Recognition of a Chitinophagaceae thioredoxin family protein by a nanobody

The target was a thioredoxin family protein from Chitinophagaceae: MSRTITRSHLQKEVITSGHLSLVHFRTDWSGACHIIAPVYEDLSNSYKGKVDFFSIDVEQETGIGTELGVPEIPTILFFRDGEVVDRVVGLISRTILVTRIEHALTATNKNTF

The starting nanobody, numbered sequentially, was: QVQLQESGGGLVQPGGSLRLSCAASGSILSILLMGWYRQDPGKGRELVALITSDNKIHYAGSVKGRFTISRDNAKNTVYLEMSSLKPEDTAVYYCNAIVELEGGDLQEFWGQGTQVTVSS

Modelled complex:
């Protein structure tokens, strides 16, 4: 249920949304991304209607990680009202990801890292 | 702690075959993924193949159809069957694993590498 998006779609779909949006920066060469992917897709179904889930293939969208301050793959950025409200870097468990999503759903837009 | 031990590298002629093995040992609750990466001197590390605990497999395009990854869960071992080897396959091959440690933490480990040389 997550959507793979391009650089141009990031502005259209994510940055202008008032909805909490997650963006997973990933590659096919990363083992951690392969571990996170099924968790990410399961959560996209569990949070349908509450949280939007997107993916960007950094091999297809060269330079986008640098543009957004994403120094490591995988990284999940949390967007609300055009701002990054959280970032989760590297290999994490389902429980940690759920905790961060729930925190973002209850936090204000100015509650950042 | 967790250790990965590679074996099976060596020198082979173009068109030849090799089988790499990598055994994981230590305080492991479960293995989520094992795989192989390779690296030429002065270049970045490139994925070759990986296999997850639920048997999902991914190959790099450059090796697809020539290499086969498999695993033996009873031995915590991953294998790479390499056939139709080319000079371009010459590299140090590194075993990789993502494991759940006893205690519940997820951690990534790497082997020390094994040299594969395909000489023309």
């Amino acid at each position: 249920m997550s959507r793979t998006i391009t650089r141009s779609h990031l502005q259209k779909e994510v940055i202008t949304s008032g909805h909490l949006s997650l963006v997973h920066f990933r590659t096919d060469w990363s083992g951690a991304c392969h571990i996170i992917a099924p968790v990410y897709e399961d959560l996209s179904n569990s949070y349908k209607g509450k949280v939007d889930f997107f993916s960007i293939d950094v091999e297809q969208e060269t330079g986008i990680g640098t543009e957004l301050g994403v120094p490591e793959i995988p990284t999940i950025l949390f967007f609300r009202d055009g701002e990054v409200v959280d970032r989760v870097v590297g290999l994490i468990s389902r429980t940690i990801l759920v905790t961060r999503i729930e925190h973002a759903l209850t936090a204000t837009n100015k509650n950042t890292f | 702690q967790v250790q990965l031990q590679e074996s099976g590298g060596g020198l082979v002629q173009p068109g030849g075959s090799l089988r790499l093995s990598c055994a994981a040992s230590g305080s492991i609750l479960s293995i989520l993924l094992m795989g192989w990466y390779r690296q030429d001197p002065g270049k970045g590390r490139e994925l070759v193949a990986l296999i997850t605990s639920d048997n999902k497999i991914h190959y790099a395009g450059s090796v697809k159809g020539r290499f086969t990854i498999s695993r033996d869960n009873a031995k915590n071992t991953v294998y790479l069957e390499m056939s139709s080897l080319k000079p371009e396959d010459t590299a140090v091959y590194y075993c990789n694993a993502i494991v759940e440690l006893e205690g519940g933490d997820l951690q990534e480990f790497w082997g020390q590498g094994t040299q594969v040389t395909v000489s023309s």

All structures and outcomes here were computational predictions, not assay results.

The first candidate combined L32→Y in the binder's CDR1, where leucine rested against target I35, with H58→N in CDR2, where histidine met target D28 and H34. With these mutations, predicted binding fell sharply. No reliable pose emerged, so neither could be singled out, and the starting design remained the current lead.

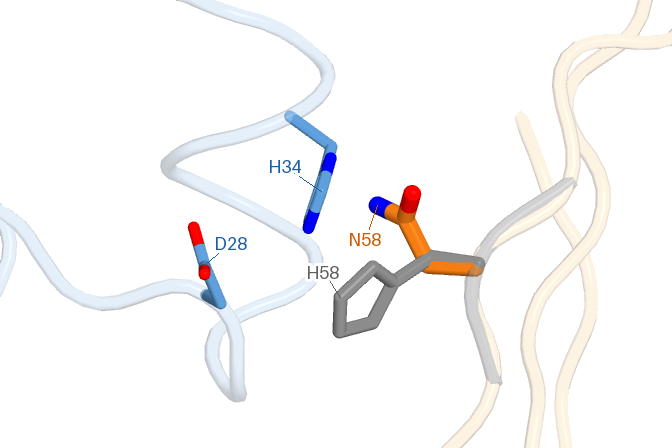
H58→N near target D28 and H34, overlaid on the earlier pose, with the old side chain gray, the new one orange and target residues blue. Throughout, dashed lines are the polar contacts of just the one model drawn; the description keeps to bonds found in a majority of the models.

The next candidate made H58→F alongside two CDR3 mutations: V99→A, which had no lasting target contact, and Q107→R, which grazed target L91. Versus the current lead, it was predicted to bind about equally well and was not kept. Phenylalanine retained target H34 but lost D28, suggesting that the latter contact was dispensable.

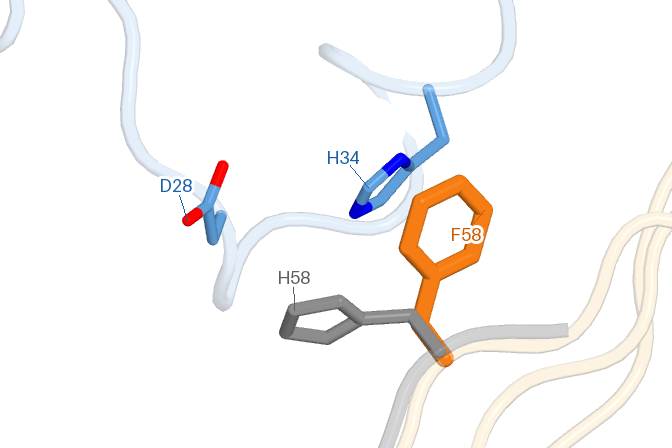
H58→F beside target D28 and H34.

L33→H and L106→M altered a CDR1 leucine lying against target G31 and I35 and a CDR3 leucine touching target L91. Benchmarked against the current lead, this candidate ranked far lower for predicted binding. It had no dependable pose; polar histidine may have been ill suited to a nonpolar patch.

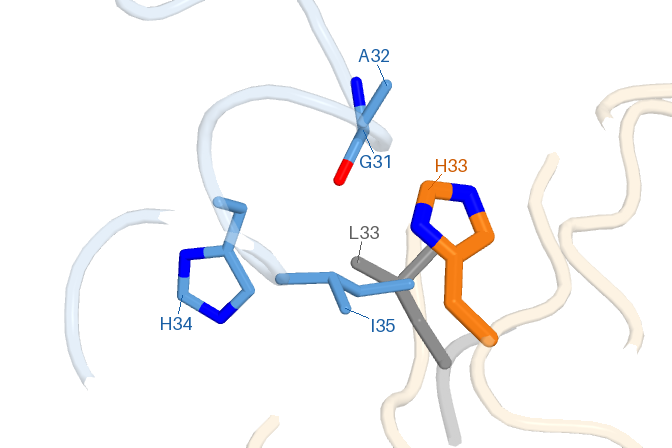
L33→H beside target G31, A32, H34 and I35.

L32→V shortened the side chain next to target I35, while L50→K replaced a CDR2 leucine resting on target H34. Modelled binding dropped steeply, and the complex could not be placed with confidence. Either lost packing or a confined positive charge could have been responsible.

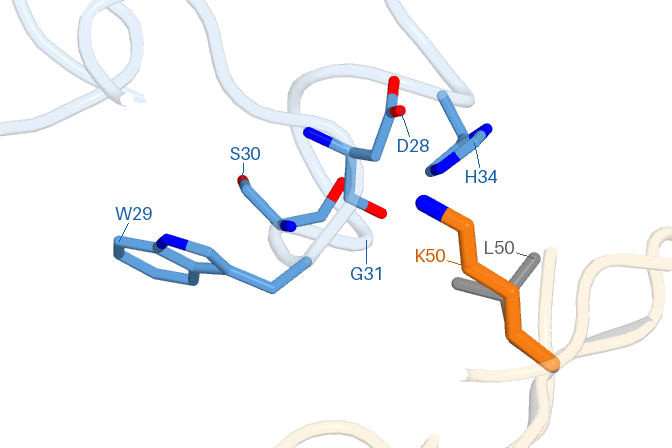
L50→K near target D28, W29, S30, G31 and H34, overlaid on the earlier pose.

G104→D added a side chain at a CDR3 position with no steady contact, and Q107→R was tried again at the edge of target L91. The candidate was predicted to be the stronger binder and became the current lead. D104 formed a hydrogen bond to target S93, while R107 still only brushed L91. Since R107 had already appeared in a neutral candidate, the aspartate was the likelier contributor.

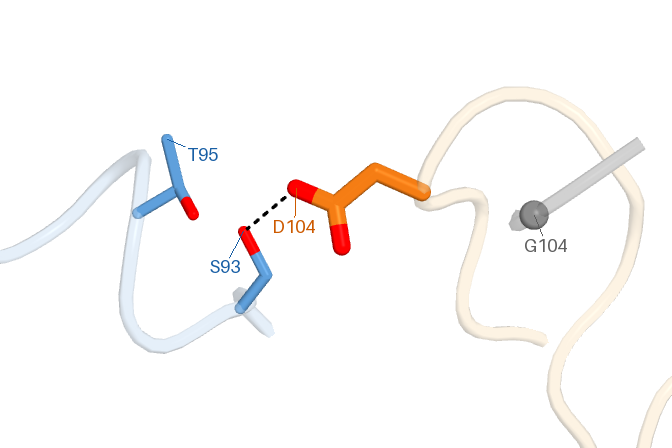
G104→D beside target S93 and T95.

L33→H, against target G31 and I35, was then paired with D104→S, replacing the partner of target S93. This candidate ranked far below the current lead for predicted binding. Its pose was uncertain, as with the earlier H33 candidate, which cast suspicion on the shared histidine without clearing the serine.

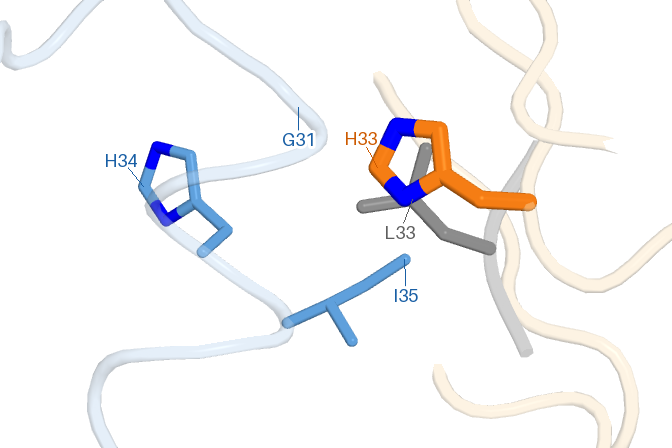
L33→H beside target G31, H34 and I35.

L33→F and L106→Y introduced rings where leucines met target G31 and I35, and L91 and S93, respectively; D104→N removed the charge facing S93. Predicted binding went down sharply, with no credible pose. Phenylalanine preserved nonpolar character at position 33, so shape might also have mattered, although the other mutations obscured this.

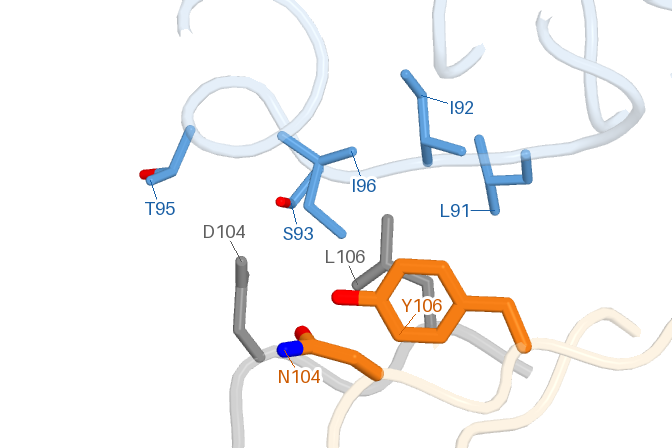
L106→Y and D104→N near target L91, I92, S93, T95 and I96.

L32→F enlarged the residue touching target I35, and L106→I moved the branch point of the one touching target L91 and S93. Versus the current lead, this was predicted to be a much weaker binder. No pose was well defined. Both replacements were hydrophobic, implying that hydrophobicity alone was insufficient at one or both sites.

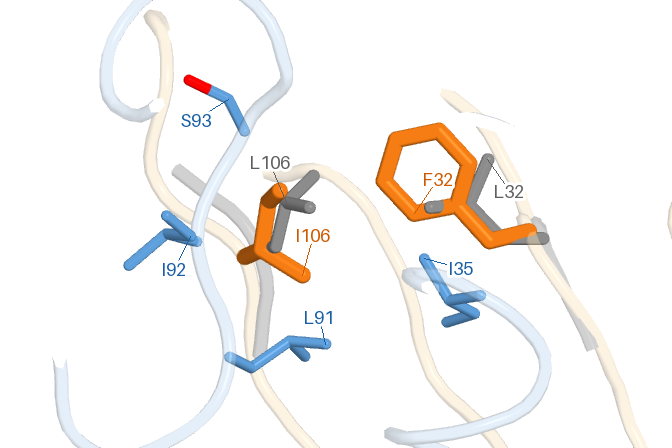
L106→I and L32→F near target I35, L91, I92 and S93.

H58→Y, at a position now touching target H34, accompanied L106→V beside target L91 and S93. The candidate ranked far lower for computed binding. Y58 met D28 instead of H34, and V106 kept L91 but lost S93, plausibly because valine had less reach.

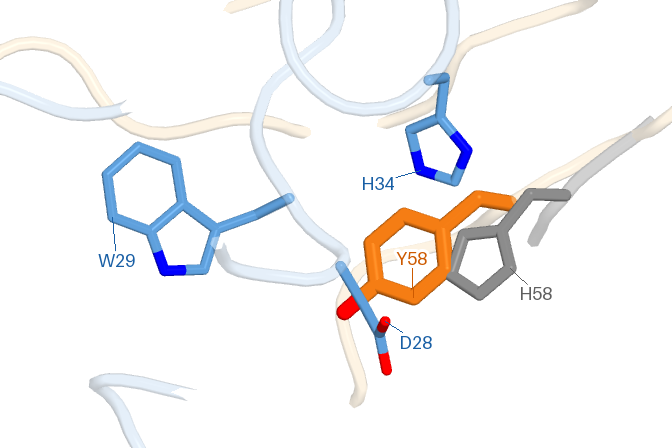
H58→Y beside target D28, W29 and H34.

T52→R in CDR2 and G103→I in CDR3 changed residues with no persistent contact, while H58→F changed one resting on target H34. Predicted binding rose, making this the current lead. R52 lay against H34 and hydrogen bonded to its backbone, F58 kept the H34 contact, and I103 stayed clear. Binder D104 also gained contact with target S93 and T95, including a hydrogen bond to T95. Arginine's long reach offered a plausible explanation, though no candidate isolated it.

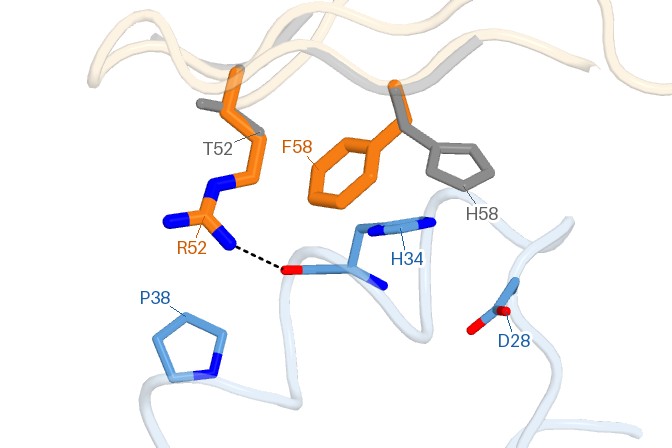
H58→F and T52→R near target D28, H34 and P38.

R52→H and F58→W altered two partners of target H34, and L106→F enlarged the residue against target L91 and S93. This was modelled as a far weaker binder than the current lead. H52 and W58 still touched H34, but the backbone hydrogen bond vanished. F106 traded S93 for I92, and binder I98 lost target L91. D104 gained I96 but lost its S93 packing and T95 bond. The bulkier ring may have displaced its CDR3 neighbours.

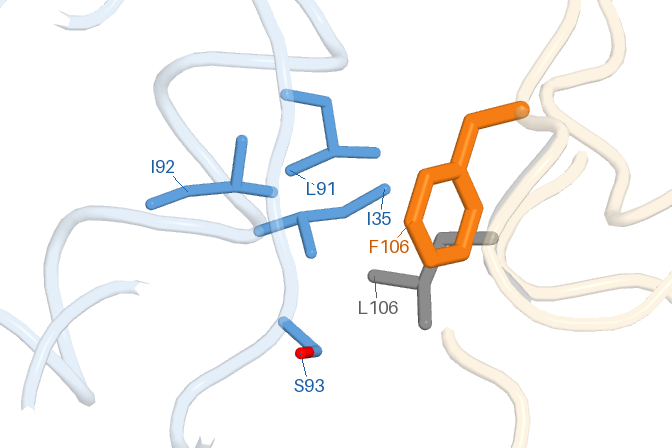
L106→F beside target I35, L91, I92 and S93.

F58→L removed the ring beside target H34, while D104→H replaced the aspartate bonded to target S93 and T95. The candidate ranked lower for predicted binding. L58 still touched H34, but binder R52 no longer packed there. H104 kept the S93 bond and reached I96, yet lost the T95 bond. A carboxylate may have suited these hydroxyls better, or position 58 may have needed a ring.

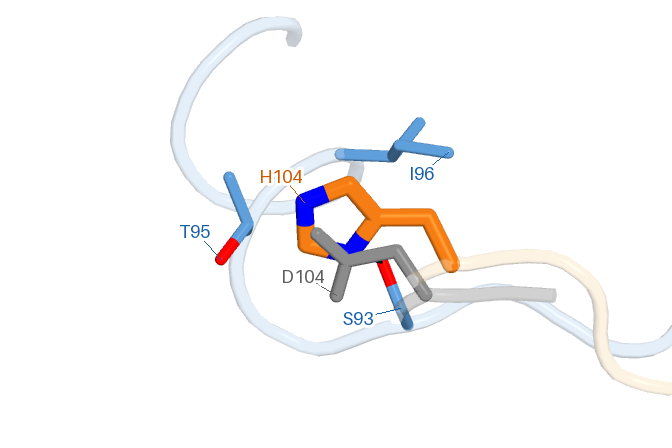
D104→H beside target S93, T95 and I96.

L50→D and F58→H changed two residues resting on target H34, the latter restoring the original histidine. Predicted binding went up, and this candidate became the current lead. D50 hydrogen bonded to H34, while H58 lay against it. D104 gained target I96 but lost its T95 bond, and binder Y37 lost its bond to the target W29 backbone. Histidine and phenylalanine had seemed interchangeable at position 58, so pairing a carboxylate with the target's imidazole was the likelier benefit.

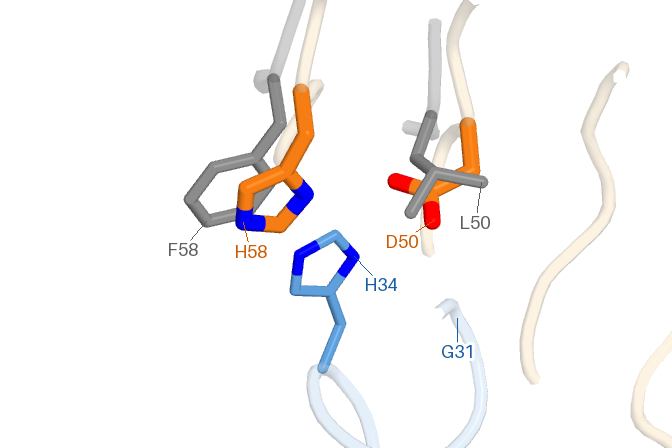
L50→D and F58→H near target G31 and H34.

L106→F, against target L91 and S93, returned with E108→D in CDR3, where glutamate skimmed L91. Versus the current lead, the candidate was predicted to be the weaker binder. F106 added I92 and R52 reached target P38, but D108 lost contact and Y37 switched its backbone bond from target G31 to W29. Again I98 lost L91 and D104 lost its S93 packing, consistent with crowding by phenylalanine.

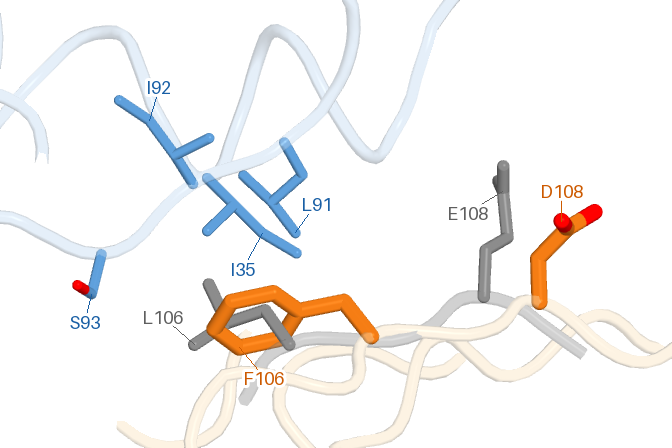
L106→F and E108→D near target I35, L91, I92 and S93.

I98→R replaced the CDR3 isoleucine nestled against target G31, A32, I35 and L91, and L106→Q replaced the leucine beside L91 and S93. This candidate ranked far lower for modelled binding and had no trustworthy pose. Burying charged or polar groups on this largely nonpolar surface was probably costly.

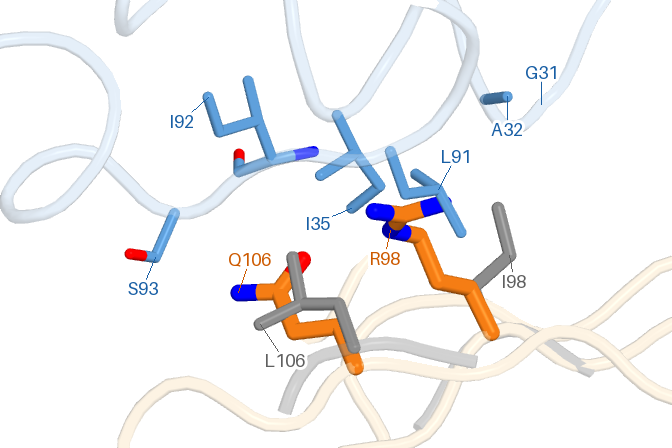
I98→R and L106→Q near target G31, A32, I35, L91, I92 and S93, overlaid on the earlier pose.

I98→F put a ring at that same site, together with L32→D, where leucine now only grazed target I35. Predicted binding fell steeply. Both positions kept their partners, D50 gained packing with target H34, and L106 reached I35, but D104 and L106 lost their S93 packing and D104 lost I96. The ring may have shifted CDR3; the contacts did not reveal the aspartate's role.

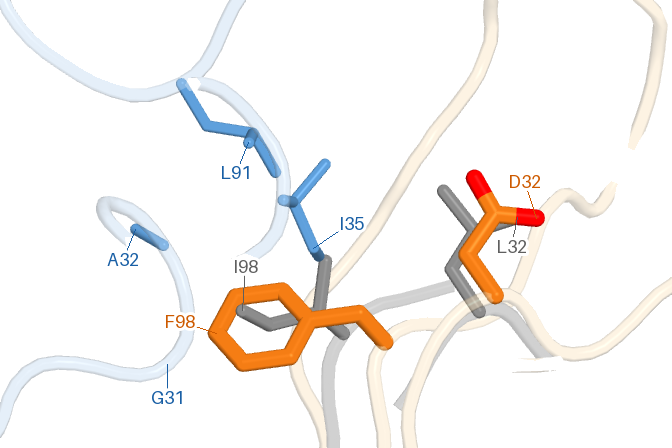
I98→F and L32→D near target G31, A32, I35 and L91.

S30→R changed a CDR1 residue with no steady contact, and H58→Y changed the ring against target H34. The candidate was predicted to bind about as well as the current lead, which was retained. R30 stayed off the target and Y58 kept H34. This tolerance suggested that valine had been the greater liability in the earlier Y58 and V106 candidate.

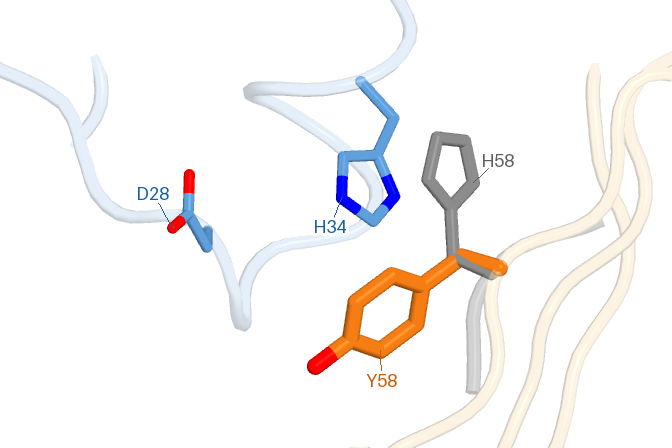
H58→Y beside target D28 and H34.

D50→Y replaced the aspartate bonded to target H34, while L106→E placed a charge against target L91 and S93. The candidate ranked far lower for predicted binding, with no convincing pose. Loss of the compact acceptor and a carboxylate beside nonpolar L91 were both plausible causes.

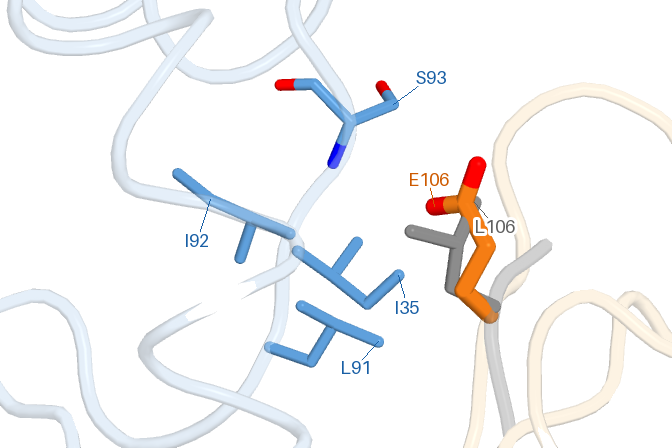
L106→E beside target I35, L91, I92 and S93.

L32→V, at the fringe of target I35, was combined with R52→Y and H58→Y, at the residues bonded to the backbone of target H34 and resting on that residue. Computed binding went down sharply, and the pose was unresolved. Y58 had just been tolerated, which pointed toward V32 or the loss of arginine.

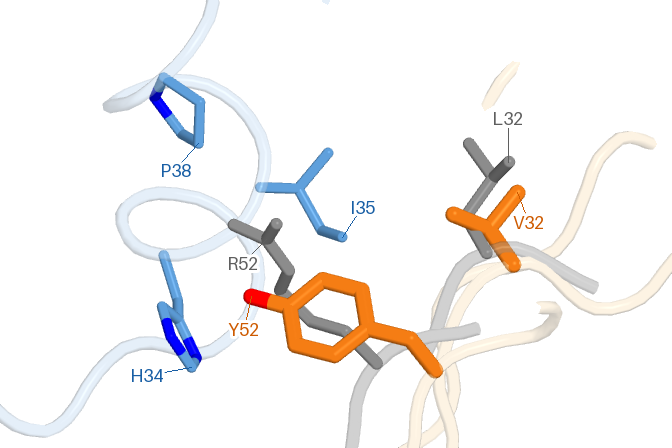
R52→Y and L32→V near target H34, I35 and P38.

The best design overall carried L50→D, T52→R, G103→I, G104→D and Q107→R. It had a confidently modelled interface and was predicted to bind far better than the starting nanobody: QVQLQESGGGLVQPGGSLRLSCAASGSILSILLMGWYRQDPGKGRELVADIRSDNKIHYAGSVKGRFTISRDNAKNTVYLEMSSLKPEDTAVYYCNAIVELEIDDLREFWGQGTQVTVSS

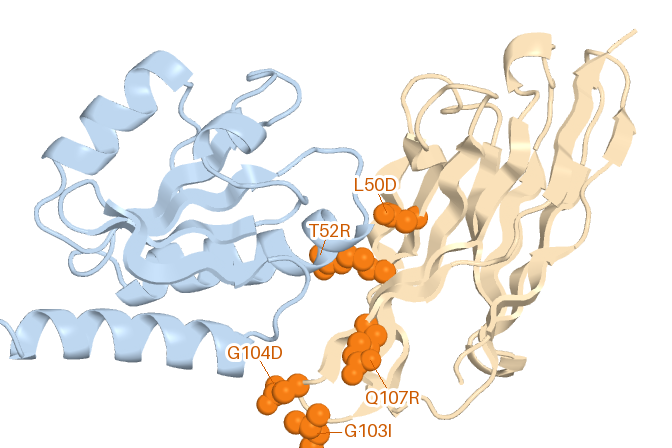
The final complex, with the target pale blue, the binder pale orange and side chains differing from the start as orange spheres.

The predictions favored an aliphatic core, with binder L33, I98 and L106 covering target G31, A32, I35 and L91, supported by framework L47 against target W29 and Y37 bonded to the G31 backbone. Around target H34, they favored aspartate at position 50, arginine at 52 and a modest ring at 58, whether histidine, phenylalanine or tyrosine. Aspartate at 104 supplied a hydrogen bond to target S93. Positions 30, 99, 103 and 107 contributed little direct contact. The changes to avoid were polar, bulkier or differently branched replacements in the core, and replacements of binder L32 despite its slight contact. Every candidate altering 32, 33, 98 or 106 was predicted to bind worse, although those mutations were never tested alone.